The target was a STAS domain protein from Leptospira.

Target sequence: MSLEIKVSELGQKNSRPIFHLELSGEASIYFVLDWKSKIQSLLDKNPIRIEIDTSSLEKVDSSFVQSLILLKKDSLDRSWDLAILNHPKCLLEFYDLYGLIGFFQDRIRISKKDSSEFKFSYGLEKV

Starting antibody Fv, with heavy (HC) and light (LC) chains each numbered sequentially: VH: QVQLVQSGAEVKKPGASVKVSCKASGYILANHRLHWVRQAPGQGLEWMGYILAKYGEIKYNEKFRGKATMTSDTSASTAYMELSSLRSDDTAVYYCARTLGELYLLYYWGQGTTVTVSS VL: DIVMTQSPSTLSASVGDRVTITCKASQDVDDLLAWYQQKPGKAPKLLISDADVLLSGVPSRFSGSGSGTEFTLTISSLQPDDFATYFCQQALEAPATFGQGTKLEIK

Folding the sequences together gives this model.
């Protein structure tokens, strides 16, 4: 299982592009260099926002999560907007472990069934 | 890439039911909210609700609760909306739509399905 | 429910005109406001998201502005292809609600 990345240019604001990425498969150390290279190529275009849809990720590891942390820090440092969307359970386990909900501040959706498996409750939209 | 293709036009008598389909391609249907929007002839747009099959979540606009039933067949990559106890004021074009980005921003639209209810 | 009110309901203008359509929300929707264009017999097309984000493939003569409760859609130089009905939509909460529409007629 490899990482697949589908990139769409959603639009623009202030002549800066907005990119939407749909990730699927495995976001792990084995594929993180391809991921980082793709992200850097988008950052070189001076975007105002990058949205990352993680809904179809089947596996993630700490290298991918670290890359998201660094990307969020870059967004704050250089004043562009990062949005991580549609978090799968495998990613939320890392968010719970590292306490990342408040750091990313993205909206989290989780079923009532799954909500008892996590320590965090801040930012949850229970269904 | 992402494409929503709806079933064809329907003509029904009052009291009947109709089931409109929306076949999705270019993405995994279950992982994204699929919305339904109604437009009566010469009228504006009305949001009917969405289904998010991954979490078993269905949210209805209260105006359509009991009238509309939203379902999904993820193996067929097809969403359905059934309208029951049809009346003449159910005559409308019904759209399926998918968000890109946040919750209610409808970027991808089906071509629409005209449902006509007449005696 | 959040009521979205557009004005005007019908707008007549000539090619080359600058036109402005307004949308008022019954409560604060932050910048979660979208604009759609709809031509007869076609599905709506999203033009602008988040009040002022111009979508890819939408001509640069379209722009949006506003926040809170009052929003505008502007076409800087009207073209024949812009003859359509325009809808605003709040994207803050369910039920998502649309304005009643503005029919733009080219004189």
């Amino acid at each position: 299982m490899s990482l697949e990345i589908k990139v769409s240019e959603l639009g623009q604001k202030n002549s800066r592009p907005i990119f939407h990425l749909e990730l699927s498969g495995e976001a792990s150390i084995y594929f993180v260099l391809d991921w980082k290279s793709k992200i850097q190529s988008l950052l070189d275009k001076n975007p105002i926002r990058i949205e990352i849809d993680t809904s179809s990720l089947e596996k993630v590891d700490s290298s991918f999560v670290q890359s998201l942390i660094l990307l969020k820090k870059d967004s704050l440092d250089r004043s562009w907007d990062l949005a991580i969307l549609n978090h799968p359970k495998c990613l939320l386990e890392f968010y719970d472990l590292y306490g990342l909900i408040g750091f990313f501040q993205d909206r989290i959706r989780i079923s009532k069934k799954d909500s008892s498996e996590f320590k965090f409750s801040y930012g949850l939209e229970k269904v | 890439q992402v494409q929503l293709v709806q079933s064809g036009a329907e003509v029904k008598k009052p009291g009947a039911s109709v089931k409109v389909s929306c076949k999705a391609s270019g993405y995994i249907l279950a992982n994204h909210r699929l919305h339904w929007v109604r437009q009566a002839p010469g009228q504006g747009l009305e949001w009917m609700g969405y289904i998010l099959a991954k979490y078993g979540e269905i949210k209805y606009n209260e105006k359509f609760r009991g009238k509309a039933t939203m379902t999904s067949d993820t193996s067929a990559s097809t969403a359905y909306m059934e309208l029951s106890s049809l009346r003449s004021d159910d005559t409308a074009v019904y759209y399926c739509a998918r968000t890109l980005g946040e919750l209610y921003l409808l970027y991808y639209w089906g071509q629409g399905t005209t449902v006509t209810v007449s005696s | 429910d959040i009521v979205m009110t557009q004005s005007p309901s019908t707008l007549s203008a000539s090619v080359g005109d600058r036109v402005t359509i307004t949308c008022k929300a019954s409560q604060d929707v932050d910048d979660l406001l979208a604009w759609y264009q709809q031509k007869p017999g076609k599905a709506p097309k999203l033009l602008i998201s988040d009040a002022d984000v111009l979508l890819s493939g939408v001509p640069s003569r379209f722009s949006g502005s506003g926040s809170g409760t009052e929003f505008t859609l502007t076409i800087s130089s009207l073209q024949p292809d812009d003859f359509a009905t325009y809808f605003c939509q709040q994207a803050l909460e369910a039920p998502a609600t649309f304005g009643q529409g503005t029919k733009l007629e080219i004189k």

All structures and all effects on binding were computed, not measured.

## Candidate 1

The LC S56Y form of the binder was predicted to grip the target less tightly. In CDR-L2, LC Ser56 had hydrogen-bonded to the backbones of target Glu9 and Leu10. Tyrosine may be too bulky for so close an approach to this strand, although the edited complex could not be modelled reliably. The starting design was retained.

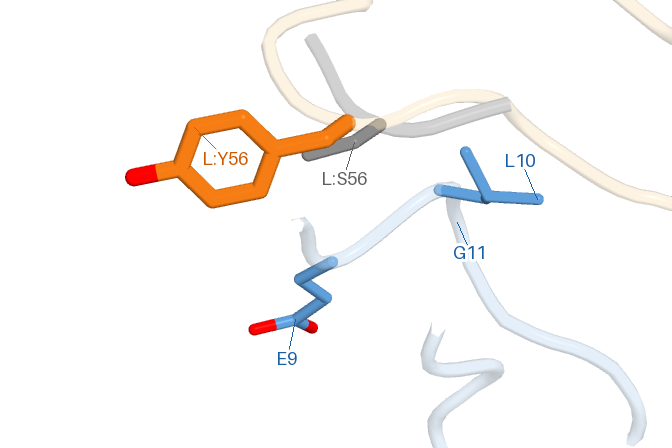
LC S56Y beside target Glu9, Leu10 and Gly11, with the old side chain gray, the new one orange and target residues blue. The close-ups each come from a single predicted structure, whose polar contacts are dashed; the text counts only contacts that most of the models share.

## Candidate 2

On this prediction, HC R33D with HC L103Y made binding much stronger. HC Arg33 in CDR-H1 had pressed its positive charge against target Arg109, whereas aspartate formed a salt bridge with it. HC Leu103 had grazed target Arg107 and Arg109, and tyrosine grazed only Arg107. Turning repulsion into attraction was the likelier explanation, but neither edit was tested alone. Both were carried forward.

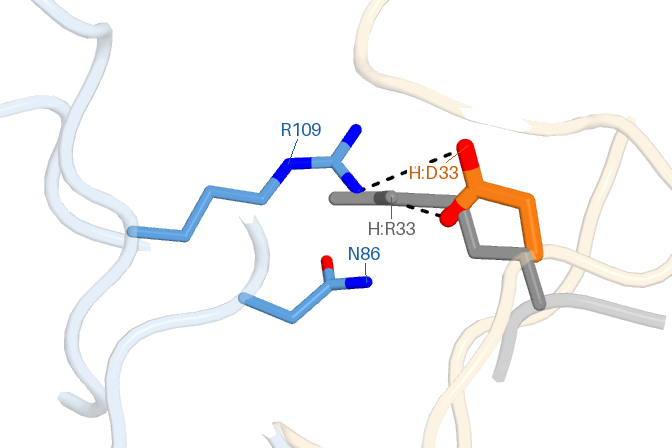
HC R33D with target Asn86 and Arg109.

## Candidate 3

Our model estimated that HC Y50D with HC E102W greatly diminished binding. HC Tyr50 had hydrogen-bonded to target Arg109, while the shorter aspartate made no lasting contact. HC Glu102 had rested against target Leu85, and tryptophan lay against Arg107 instead. Either the shorter reach or the added bulk could have been responsible, and neither edit was kept.

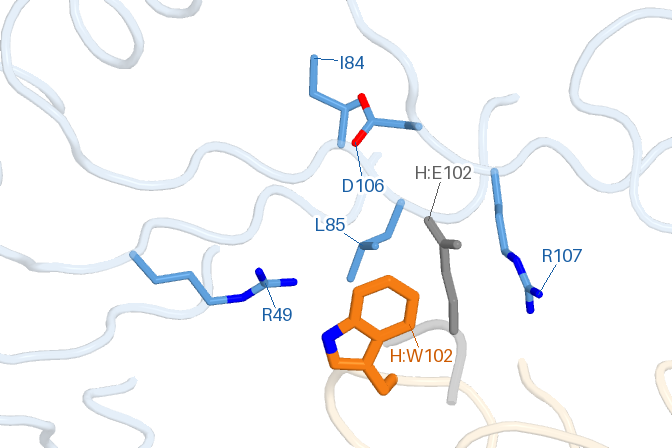
HC E102W near target Leu85, Asp106 and Arg107.

## Candidate 4

Given HC Y55D and LC A94V, predicted binding rose. HC Tyr55 had lain against target Ile110 and Ser111; aspartate met Ser111 and Val127, although it came near the like charge of target Asp114. LC residue 94 had no persistent contact in either form. Elsewhere, target Arg107 gained hydrogen bonds with the HC Glu102 backbone and with HC Tyr104, which also packed against it, so the benefit may have been indirect. Both edits joined the best design so far.

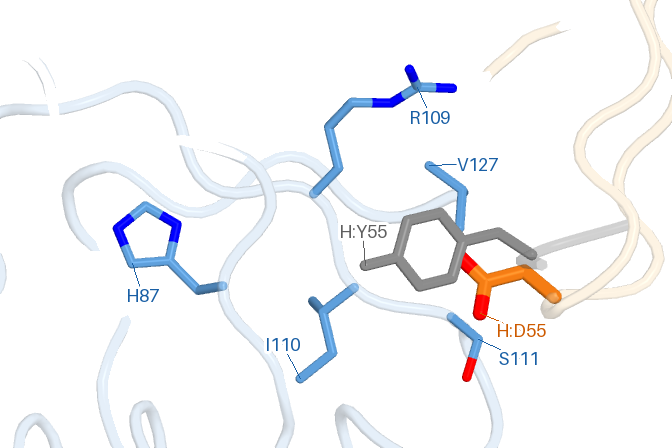
HC Y55D near target Ile110, Ser111 and Val127.

## Candidate 5

The form carrying HC L52F and LC L92E was predicted to hold the target far less tightly. HC Leu52 had only brushed target Arg109, and phenylalanine packed against it, while LC residue 92 had no stable contact before or after. However, HC Tyr50 lost its hydrogen bond to Arg109 and HC Glu57 lost contact with target Val127, suggesting that the ring disturbed its neighbours. The pair was discarded.

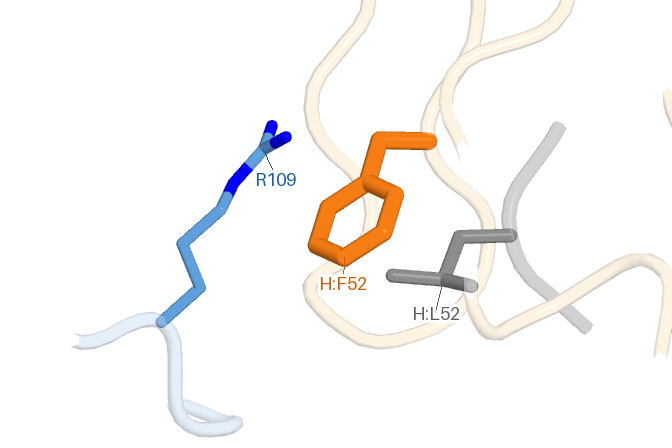
HC L52F beside target Arg109.

## Candidate 6

On this prediction, HC L52F alone made binding weaker, and it was not kept. Phenylalanine again made fuller contact with target Arg109, but HC Glu57 parted from target Val127 and HC Tyr103 from target Arg107. These losses apparently outweighed both the new packing and the separation of HC Asp55 from target Asp114. The milder decline suggested that LC L92E had added to the previous candidate's loss.

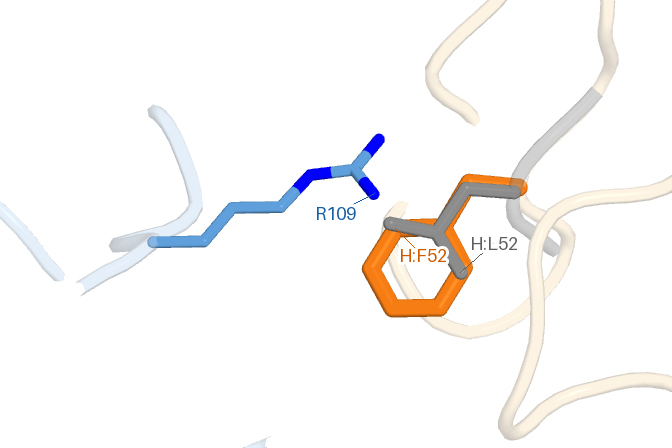
HC L52F and target Arg109.

## Candidate 7

Our model estimated that HC D55K with HC Y103L sharply reduced binding. HC Lys55 exchanged the aspartate's contacts with target Ser111 and Val127 for hydrogen bonds to the backbones of His87 and Arg109. HC Tyr103 had packed against target Arg107, but leucine only skimmed it, and HC Glu102 lost its hold on target Leu85 and Arg107. A loosened CDR-H3 plausibly cost more than the new bonds supplied, although the edits were not separated. Both were dropped.

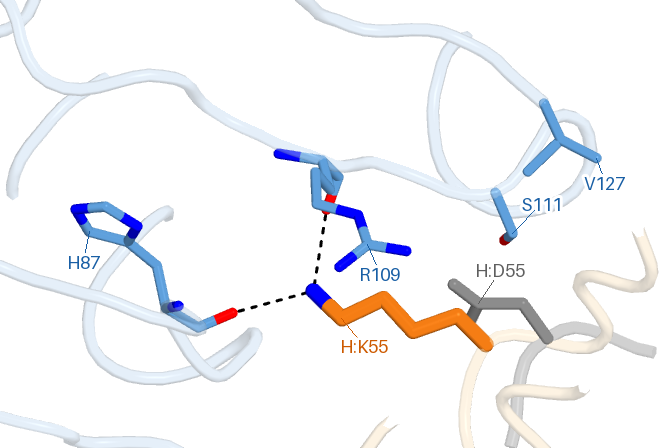
HC D55K with target His87, Arg109, Ser111 and Val127.

## Candidate 8

With HC D33E and HC L100K, modelled binding fell, and neither edit was retained. HC Glu33 preserved the salt bridge to target Arg109, and HC Lys100 lay against target Leu10 and His20 as leucine had. The contacts therefore did not explain the decline, though partly burying a charge beside a leucine is generally costly.

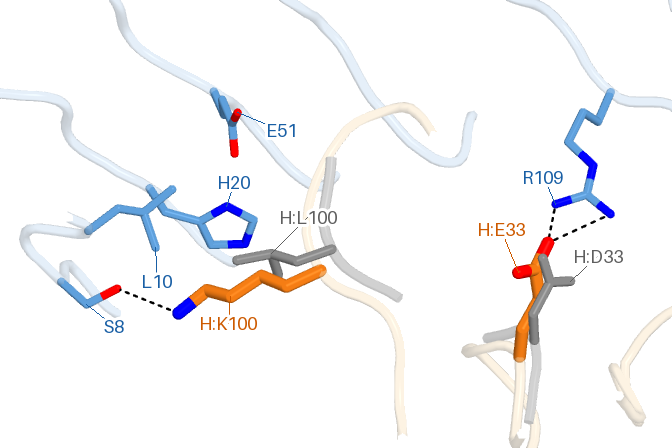
HC L100K and HC D33E with target Leu10, His20 and Arg109.

## Candidate 9

The form with HC L100R and HC Y107V was expected to grip the target less tightly. HC Arg100 still met target Leu10 and His20, but HC Val107 lost the contact that tyrosine had made with Leu10. As with lysine, a charge at HC position 100 may have suited this partly hydrophobic patch poorly, but the lost aromatic contact was another possible cause. The best design so far was unchanged.

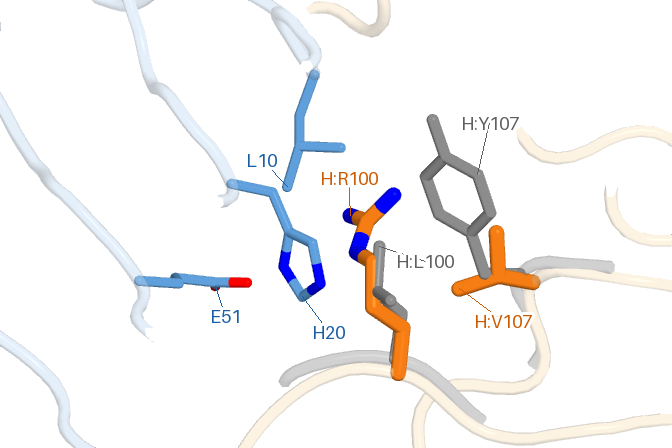
HC L100R and HC Y107V with target Leu10, His20 and Glu51.

## Candidate 10

On this prediction, HC L52E with LC V53Y made binding much weaker, and both were rejected. HC Leu52 had lightly touched target Arg109, and LC Val53 had nestled against target Lys13 and Ile18. Tyrosine might have crowded that site, but no dependable arrangement of the complex emerged, so the cause remained uncertain.

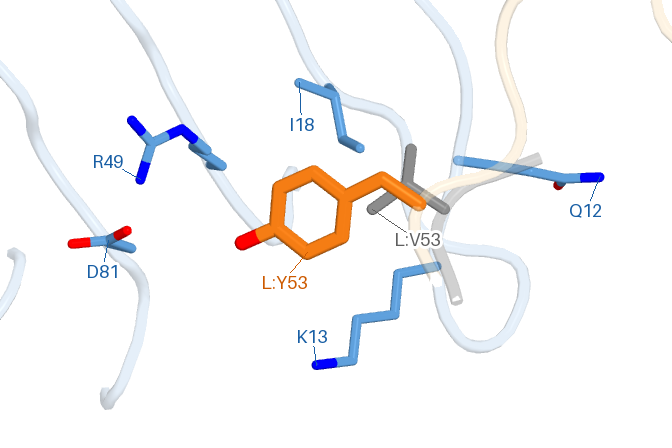
LC V53Y near target Gln12, Lys13 and Ile18.

## Candidate 11

Our model estimated that HC A53Q left binding essentially unchanged. Neither alanine nor glutamine at this CDR-H2 position consistently reached the target, so the added amide presumably found no partner there. The edit was not carried forward.

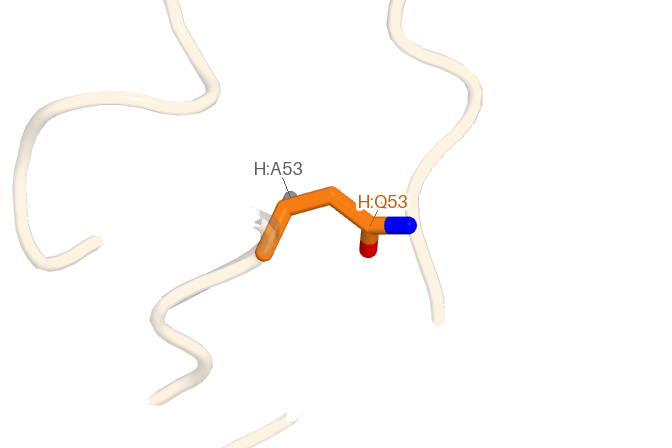
HC A53Q, with no target residue close enough to be drawn.

## Candidate 12

Given HC Y50F and HC D55N, computed binding stayed about level. Lacking the hydroxyl, HC Phe50 lost the hydrogen bond to target Arg109. HC Asn55 removed the repulsion with target Asp114 but only grazed Arg109, Ile110, Ser111 and Val127. The effects may have cancelled, or each may have been small. Neither edit was adopted.

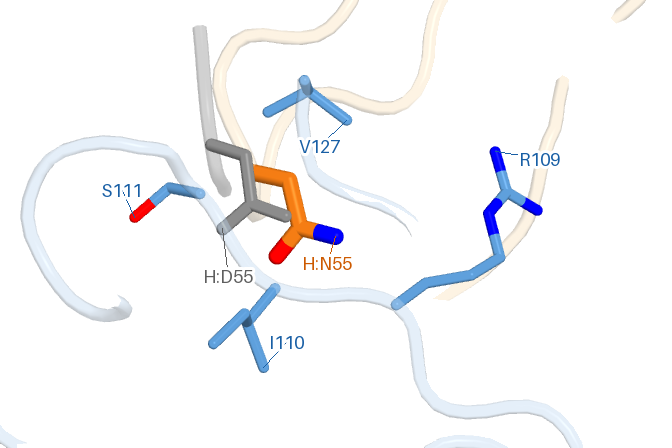
HC D55N with target Arg109, Ile110, Ser111 and Val127.

## Candidate 13

The HC L105T form was predicted to grip the target more tightly and became the best design so far. Neither residue made steady contact with the target, but the contacts of the surrounding CDR-H3 shifted. HC Leu100 and HC Glu102 gained hydrogen bonds with target Asn86, and Glu102 also met target Arg109 and escaped the like charge of target Asp106. HC Tyr104 gave up its contacts with target Arg107. The smaller, polar threonine probably let the loop settle more favorably.

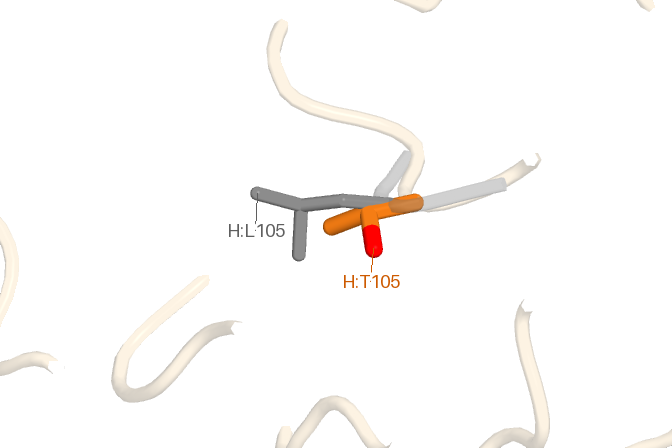
HC L105T, with no target residue near enough to be shown.

## Candidate 14

On this prediction, HC Y107L with LC D52N made binding far weaker. LC Asn52 still lay against target Lys13 but could not form the aspartate's salt bridge. HC residue 107 only brushed target Leu10 in either form, yet HC Leu100 lost contact with target His20 and Asn86, and HC Glu102 again approached target Asp106. Both the missing charge pair and the disturbed loop may have contributed. The edits were discarded.

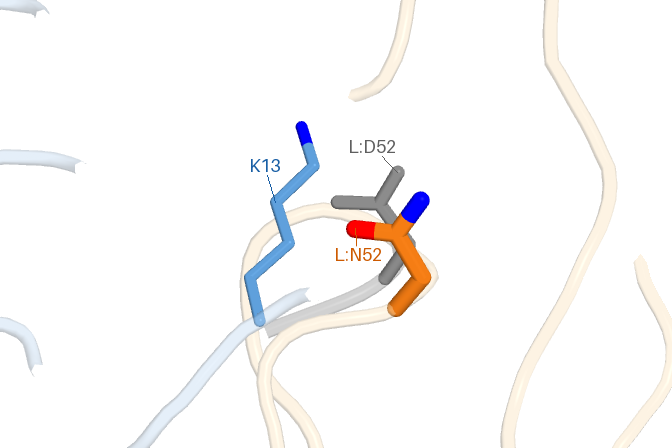
LC D52N beside target Lys13.

## Candidate 15

Our model estimated that LC L54Q made little difference to binding, and it was not kept. The backbone-to-backbone hydrogen bond with target Gln12 persisted, while leucine's packing against that residue gave way to a further hydrogen bond, apparently an even exchange.

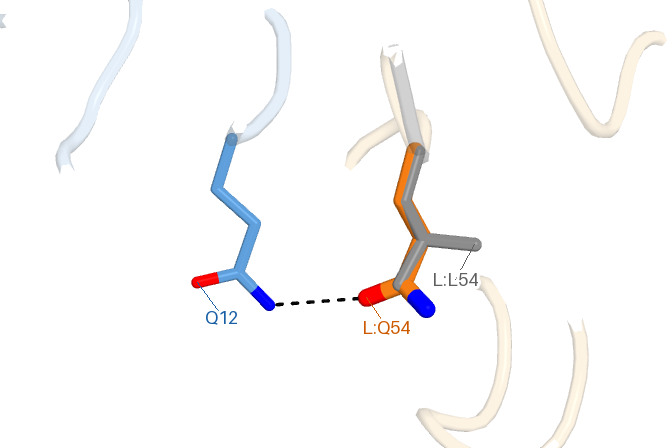
LC L54Q beside target Gln12.

## Final design and target preferences

The best design overall carried HC R33D, Y55D, L103Y and L105T together with LC A94V. It was predicted to bind far better than the starting design, and its interface was modelled with confidence.

Final sequence: VH: QVQLVQSGAEVKKPGASVKVSCKASGYILANHDLHWVRQAPGQGLEWMGYILAKDGEIKYNEKFRGKATMTSDTSASTAYMELSSLRSDDTAVYYCARTLGEYYTLYYWGQGTTVTVSS VL: DIVMTQSPSTLSASVGDRVTITCKASQDVDDLLAWYQQKPGKAPKLLISDADVLLSGVPSRFSGSGSGTEFTLTISSLQPDDFATYFCQQALEVPATFGQGTKLEIK

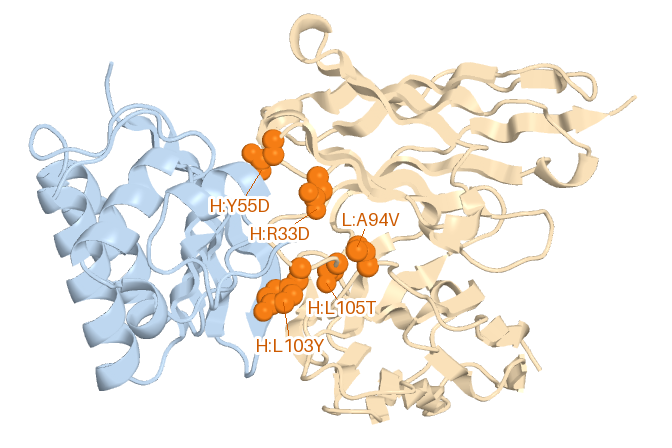
The final complex, with the target pale blue, the binder pale orange and side chains that differ from the start as orange spheres.

The predictions favored acidic partners for target Arg109, supplied by HC Asp33 and HC Glu57 and accompanied by a possibly dispensable hydrogen bond from HC Tyr50. In CDR-H3, they favored nonpolar HC Leu100 against target Leu10 and His20, HC Glu102 bonded to target Asn86 and Arg107, and aromatic HC Tyr103 and Tyr104 against the two target arginines. A small, polar threonine at HC position 105, itself without steady target contact, was the only gain traced to a single edit.

On the light chain, the preferred arrangement had acidic LC Asp52 paired with target Lys13, compact LC Val53 against target Lys13 and Ile18, and small LC Ser56 bonded to the target backbone. Glutamine was tolerated at HC position 53 and LC position 54.

The predictions argued against large aromatics at LC position 56 and HC position 52. Less firmly, because those edits came in pairs, they also disfavored positive charge at HC positions 33, 55 and 100, bulky rings at HC position 102 and LC position 53, and loss of the negative charge at LC position 52.